# Editing a minibinder against a HAD-IA family hydrolase

Target, a HAD-IA family hydrolase from Spirochaetales: MAIKAVAFDLDGTFYPYSRIFSISLFLALCHPWFIFQFSRVRKEIRSICPIDNFRELQAELLAERLAITRESAKEAIERIIYDKFENLFRLMKPFPHLRVALEELKGEGCKLAVLSDFPVKRKLSYLGLDGLWDYTLSSEETNYLKPNREPFLKIVKTLKVDPGEILFVGDRYHYDVVGARQVGMKTAHFTRIAEVNGLADFTFNSYKDFFELVNNI

Starting minibinder, 71 residues: SHFKVLEDELDKISPEDETVFDYVASLVAVAFKAKEEGGKEGRKIIKRVIKKLKKYATDDQIKLLKKILGA

The site was a mostly helical surface, with a hydrophobic stretch including target Tyr17, Phe21, Leu25 and Phe36 beside the basic Arg40, Lys43 and Arg46. Binder helix 2 lay across it, the preceding loop reached target Arg172 and Tyr175, and helices 3 and 4 covered the area around target Phe21. Every structure and binding outcome described here was computed, not measured. Each variant was compared with the parent, the best design up to that point.

## The loop before helix 2

T19I replaced a binder loop threonine that rested against target Tyr175. Computed binding went down sharply. Ile19 kept that contact and added target Phe118, but the salt bridge from binder Glu18 to target Arg40 disappeared, as did helix 2 contacts with target Phe36 and Ala28. Fitting the larger side chain may have disturbed the rest of the interface.

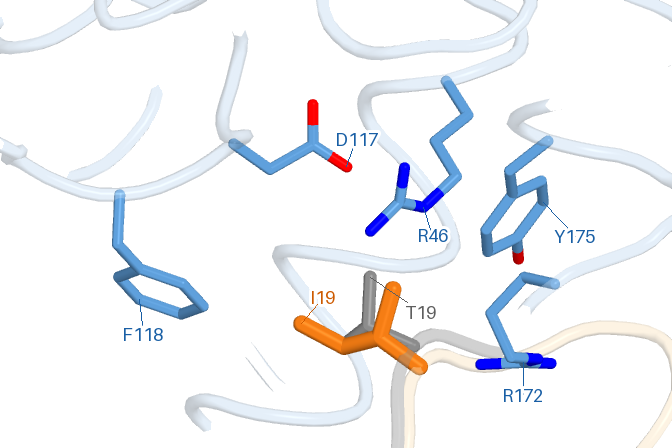
T19I near target Phe118, Arg172 and Tyr175, with the old side chain in gray, the new one in orange and target residues in blue. Each close-up shows one of several predicted models, with close polar atoms joined by dashes; the text follows the consensus of the predictions, so the two can differ.

D17S removed the charge from binder Asp17, which made a backbone hydrogen bond with target Tyr175. The variant ranked worse. Ser17 kept the bond, so the contacts did not explain the loss.

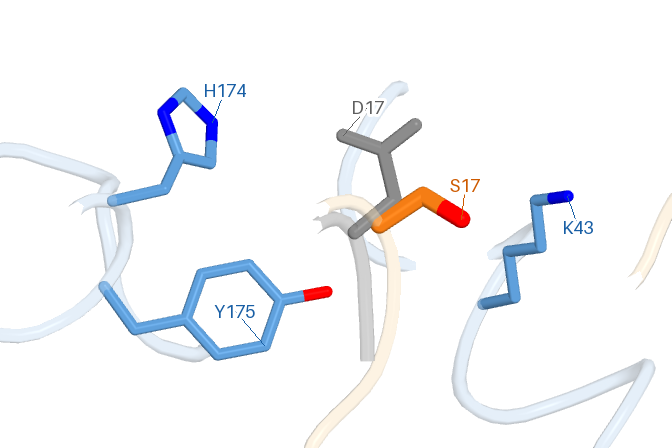
D17S with target Lys43, His174 and Tyr175.

E18D shortened binder Glu18, which formed salt bridges with target Arg40 and Lys43 and backbone hydrogen bonds with Arg172 and Tyr175. The edit was predicted to diminish binding. Asp18 held all of these except the Lys43 bridge, suggesting that glutamate's extra methylene helped it reach both basic residues.

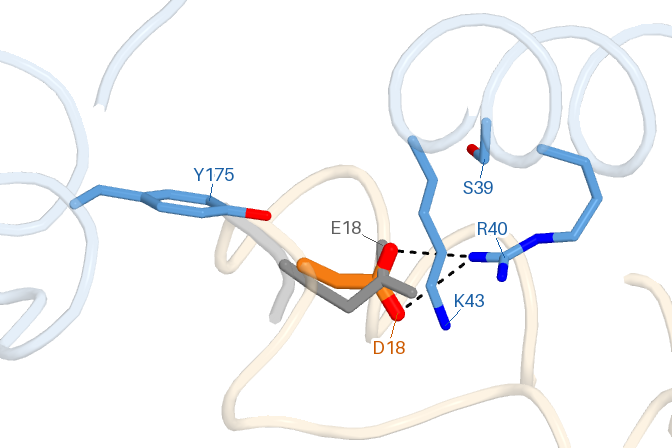
E18D with target Arg40, Lys43 and Tyr175.

## Helices 3 and 4

In binder helix 3, Y56H exchanged a tyrosine lying against target Tyr17 for a smaller ring. Computed binding went up, and this variant became the parent. His56 touched both target Tyr17 and Phe21, and the binder shifted. Binder Val20 gained contact with target Phe21, binder Phe21 with target Ile35, and binder Glu16 with target Arg172, while binder Glu9, Lys12 and Asp17 lost contacts. The smaller ring may have let helix 2 settle better onto the hydrophobic surface.

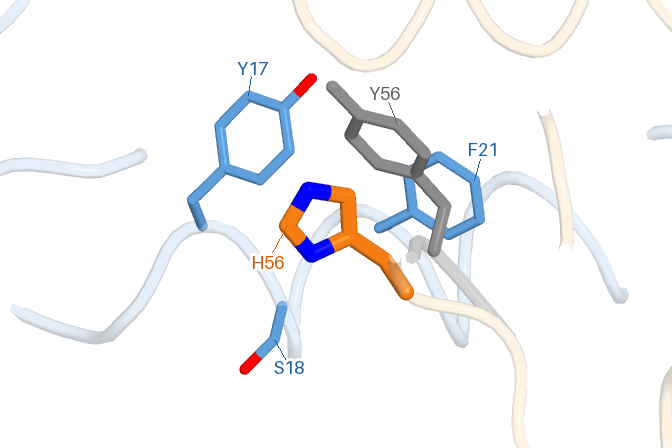
Y56H with target Tyr17, Ser18 and Phe21, the old binder superimposed on the new pose.

Q61D altered binder Gln61 in helix 4, which hydrogen-bonded to the backbone and side chain of target Ser22 and touched Leu25. The ranking was essentially unchanged, and the parent stayed. Asp61 lost the backbone bond but kept the other contacts, while binder Leu64 and Ile68 reached target Leu29. Added packing may have offset lost hydrogen bonding.

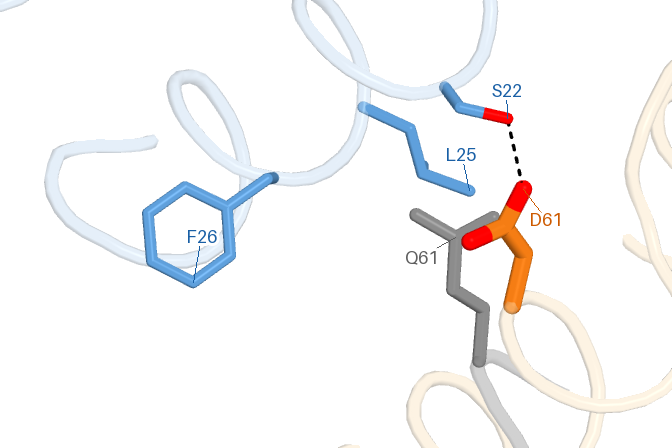
Q61D with target Ser22, Leu25 and Phe26.

## Helix 2 and its adjoining loop

S26Y put a large ring in place of binder Ser26, a hydrogen-bond partner of target Arg40. The result was a predicted loss. Tyr26 leaned on target Phe36 and gave up the hydrogen bond, apparently a poor trade where the hydrophobic surface met the basic patch.

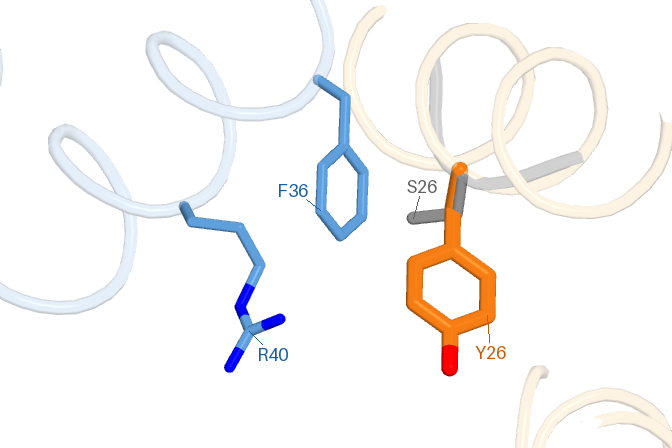
S26Y with target Phe36 and Arg40.

E16K reversed the charge of binder Glu16, whose contact was a backbone hydrogen bond with target Arg172. Computed binding held level, and the edit was not kept. Lys16 preserved the bond and added a salt bridge to target Glu195. Such a pair on a loop may barely repay the cost of shedding water and ordering a flexible side chain.

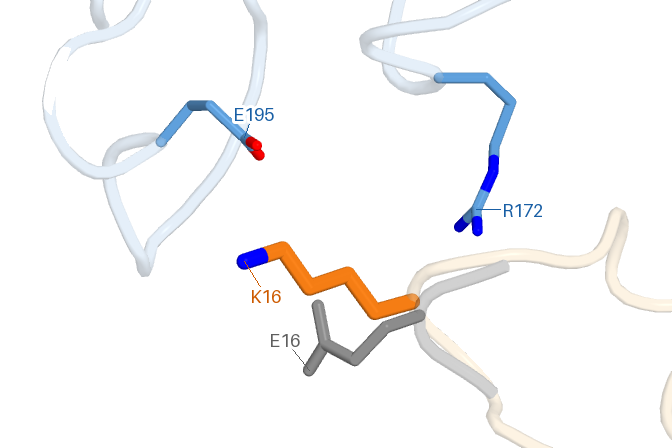
E16K with target Arg172 and Glu195.

A25P introduced proline at binder Ala25, which sat against target Ile35. This was computed to be strongly unfavorable. Pro25 only grazed Ile35, the binder moved, and the hydrogen bond from binder Asp22 to target Ser39 was among the contacts lost. Proline lacks the amide hydrogen needed for helical bonding and probably distorted helix 2.

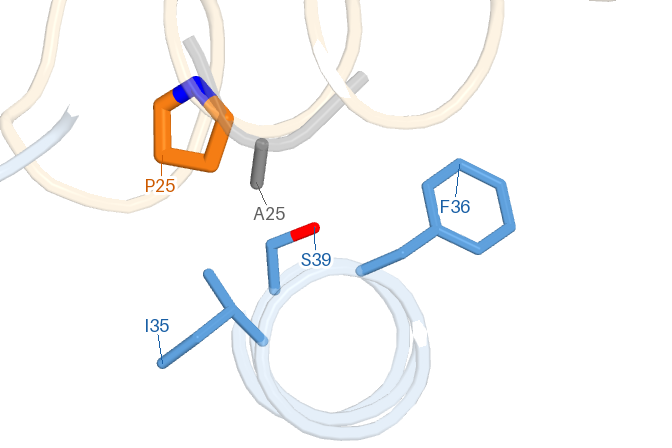
A25P with target Ile35, Phe36 and Ser39.

F21W enlarged binder Phe21, which nestled among target Ile35, Phe38, Ser39 and Phe85. The variant ranked far worse. Trp21 retained those neighbors and added target Leu27 and Ile81, so lost contacts were not the explanation. The indole may have been too bulky for the pocket, or buried its NH without a partner.

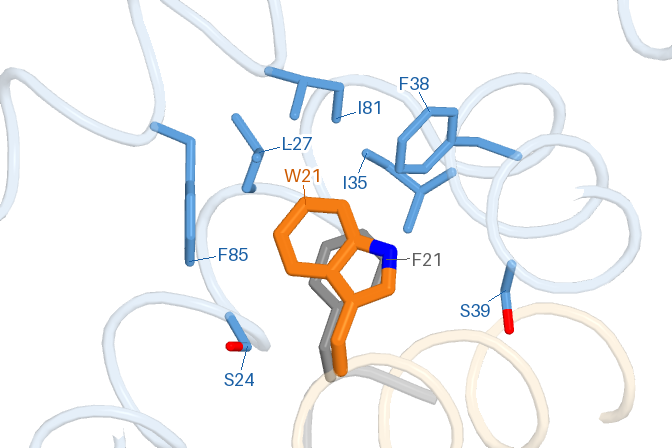
F21W among target Leu27, Ile35, Phe38, Ile81 and Phe85.

V28F placed an aromatic ring where binder Val28 met target Ala28. A large predicted loss followed. Phe28 spread over target Leu25, Ala28 and Leu29, and new polar contacts formed elsewhere, but binder Gln61 lost its bond to the backbone of target Ser22. The ring may have acted as a wedge between closely fitted helices.

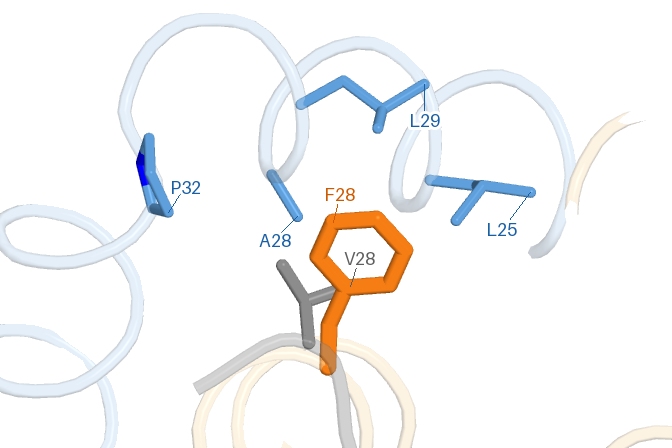
V28F with target Leu25, Ala28, Leu29 and Pro32.

V30L lengthened binder Val30, which had no consistent contact with the target in the parent. Computed binding went down. Leu30 found no partner either, leaving the result unexplained by interface contacts.

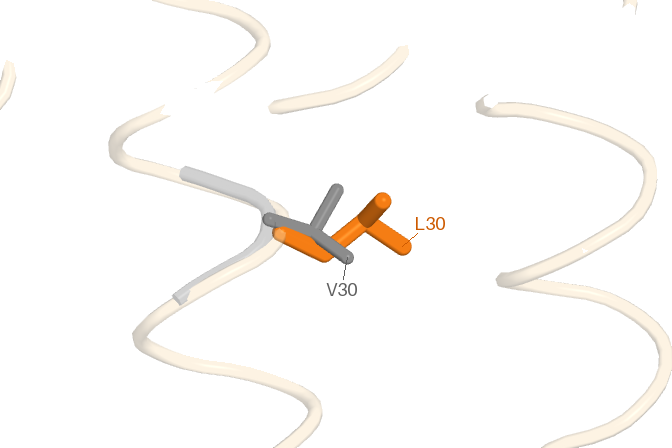
V30L, with no target residue near enough to show.

F21L put a smaller, aliphatic side chain where binder Phe21 met target Ile35, Phe38, Ser39 and Phe85. It ranked about even with the parent and was not adopted. Leu21 kept the hydrophobic partners and exchanged target Ser39 for Ser24. Taken with the tryptophan variant, this suggested that the pocket suited a moderately sized hydrophobic group, aromatic or not.

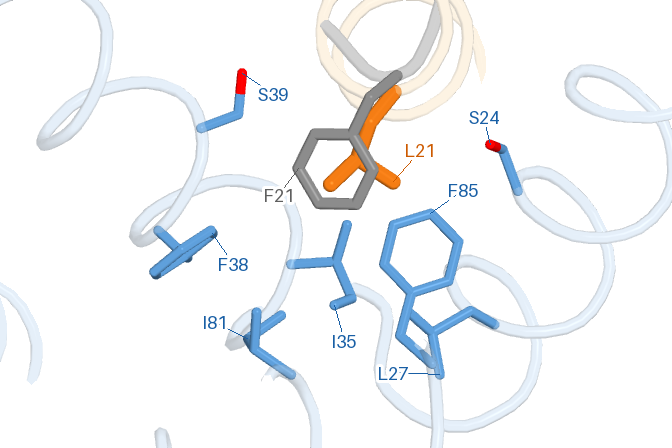
F21L among target Ser24, Ile35, Phe38 and Phe85.

D17Y changed binder Asp17, which no longer touched the target consistently after the shift. The edit was computed to be neutral and was left behind. The tyrosine lay against target His174, while binder Glu16 lost its backbone bond with target Arg172, and the two changes may have canceled.

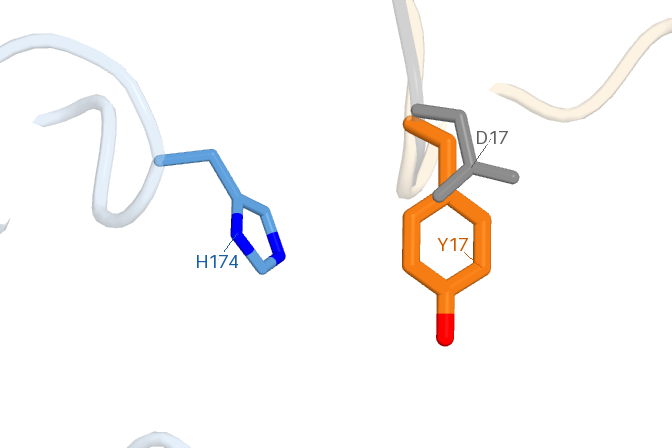
D17Y with target His174.

## Around target Phe21 and Phe36

Y23E substituted an acid for binder Tyr23, whose ring rested on target Phe21. It was predicted to diminish binding. Glu23 hydrogen-bonded to target Tyr17 but gave up the ring contact, and a charged group was probably poor cover for this aromatic patch.

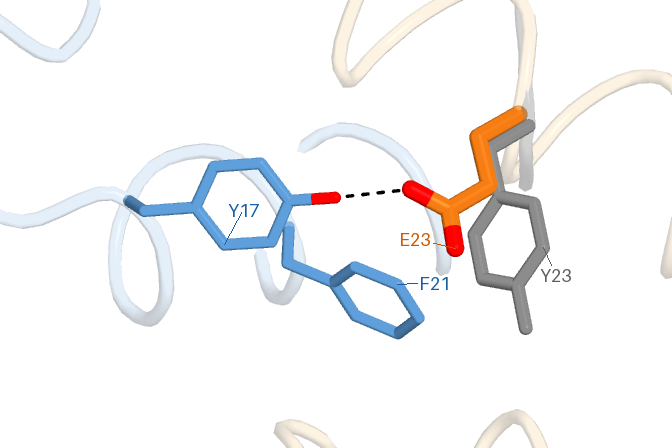
Y23E with target Tyr17 and Phe21.

S26N replaced the binder serine bonded to target Arg40 with a somewhat larger polar residue. Computed binding scarcely moved, so serine stayed. Asn26 only brushed target Phe36, Ser39 and Arg40. The hydrogen bond thus seemed dispensable, pointing to bulk as the likelier problem with tyrosine here.

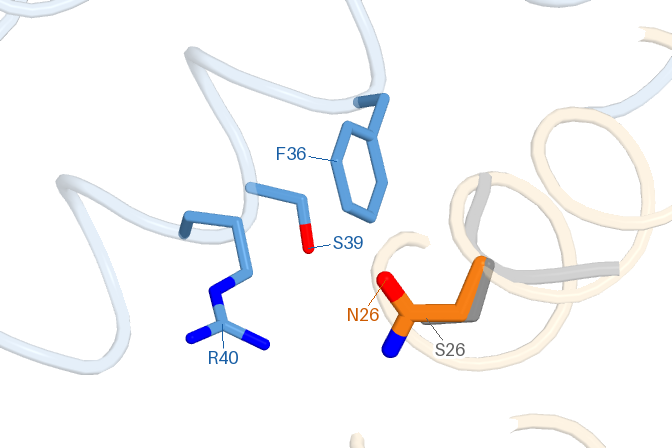
S26N with target Phe36, Ser39 and Arg40.

A29E gave a long acidic side chain to binder Ala29, which touched target Phe36. The edit was predicted to boost binding and joined Y56H in the parent. Glu29 stayed against Phe36 and formed a salt bridge with target Arg40. Binder Val28 and Phe32 also gathered on Phe36, and binder Ser26 bonded to target Lys43, although binder Ala25 and Val28 left target Ile35 and Ala28, respectively. Glutamate likely suited this boundary by offering methylenes to the ring and a carboxylate to the arginine.

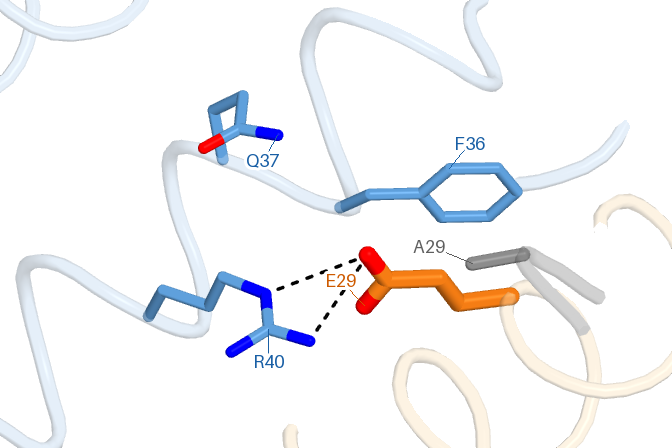
A29E with target Phe36, Gln37 and Arg40.

L53M made binder Leu53, a helix 3 contact of target Phe21, longer and more flexible. The variant ranked about the same, and leucine was retained. Met53 also reached target Leu25, and binder His56 gained a hydrogen bond to target Ser18. Either hydrophobic side chain seemed to cover this spot adequately.

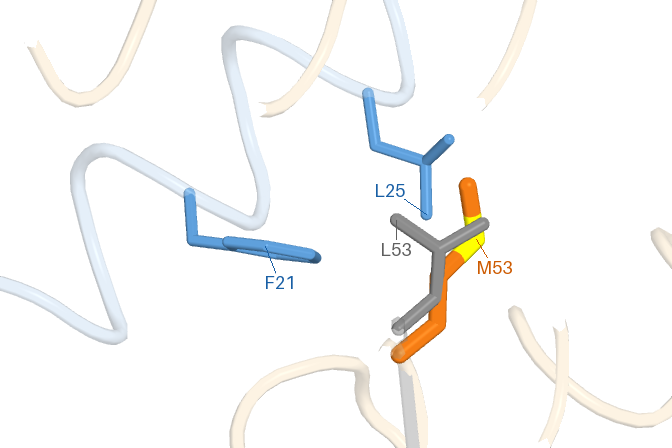
L53M with target Phe21 and Leu25.

## The whole interface

The best design carried Y56H and A29E. It ranked far better than the starting design, and its interface was predicted with confidence.

Final sequence: SHFKVLEDELDKISPEDETVFDYVASLVEVAFKAKEEGGKEGRKIIKRVIKKLKKHATDDQIKLLKKILGA

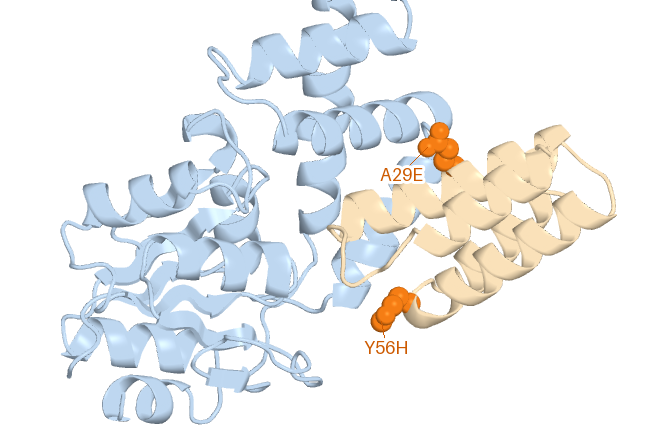
The final complex, with the target in pale blue, the binder in pale orange and the side chains changed by Y56H and A29E as orange spheres.

The predictions favored an unbroken binder helix 2 with hydrophobic side chains sized to the surface. Binder position 21 accepted phenylalanine or leucine in the pocket of target Ile35, Phe38 and Phe85. Binder Val20, Tyr23, Val24, Leu53 and the compact His56 surrounded target Phe21, while binder Val28 and Phe32 covered target Phe36. At the basic edge, the predictions favored long acidic side chains, with binder Glu18 reaching target Lys43 and binder Glu29 reaching target Arg40, and a small polar residue at binder position 26.

They disfavored proline at binder position 25, large rings at 26 and 28, tryptophan at 21, isoleucine at 19, a shorter acid at 18 and glutamate at 23. Serine at 17 and leucine at 30 also ranked worse, without a clear cause. Extra contacts alone were a poor guide to predicted binding, since several larger side chains touched more of the target yet ranked far worse.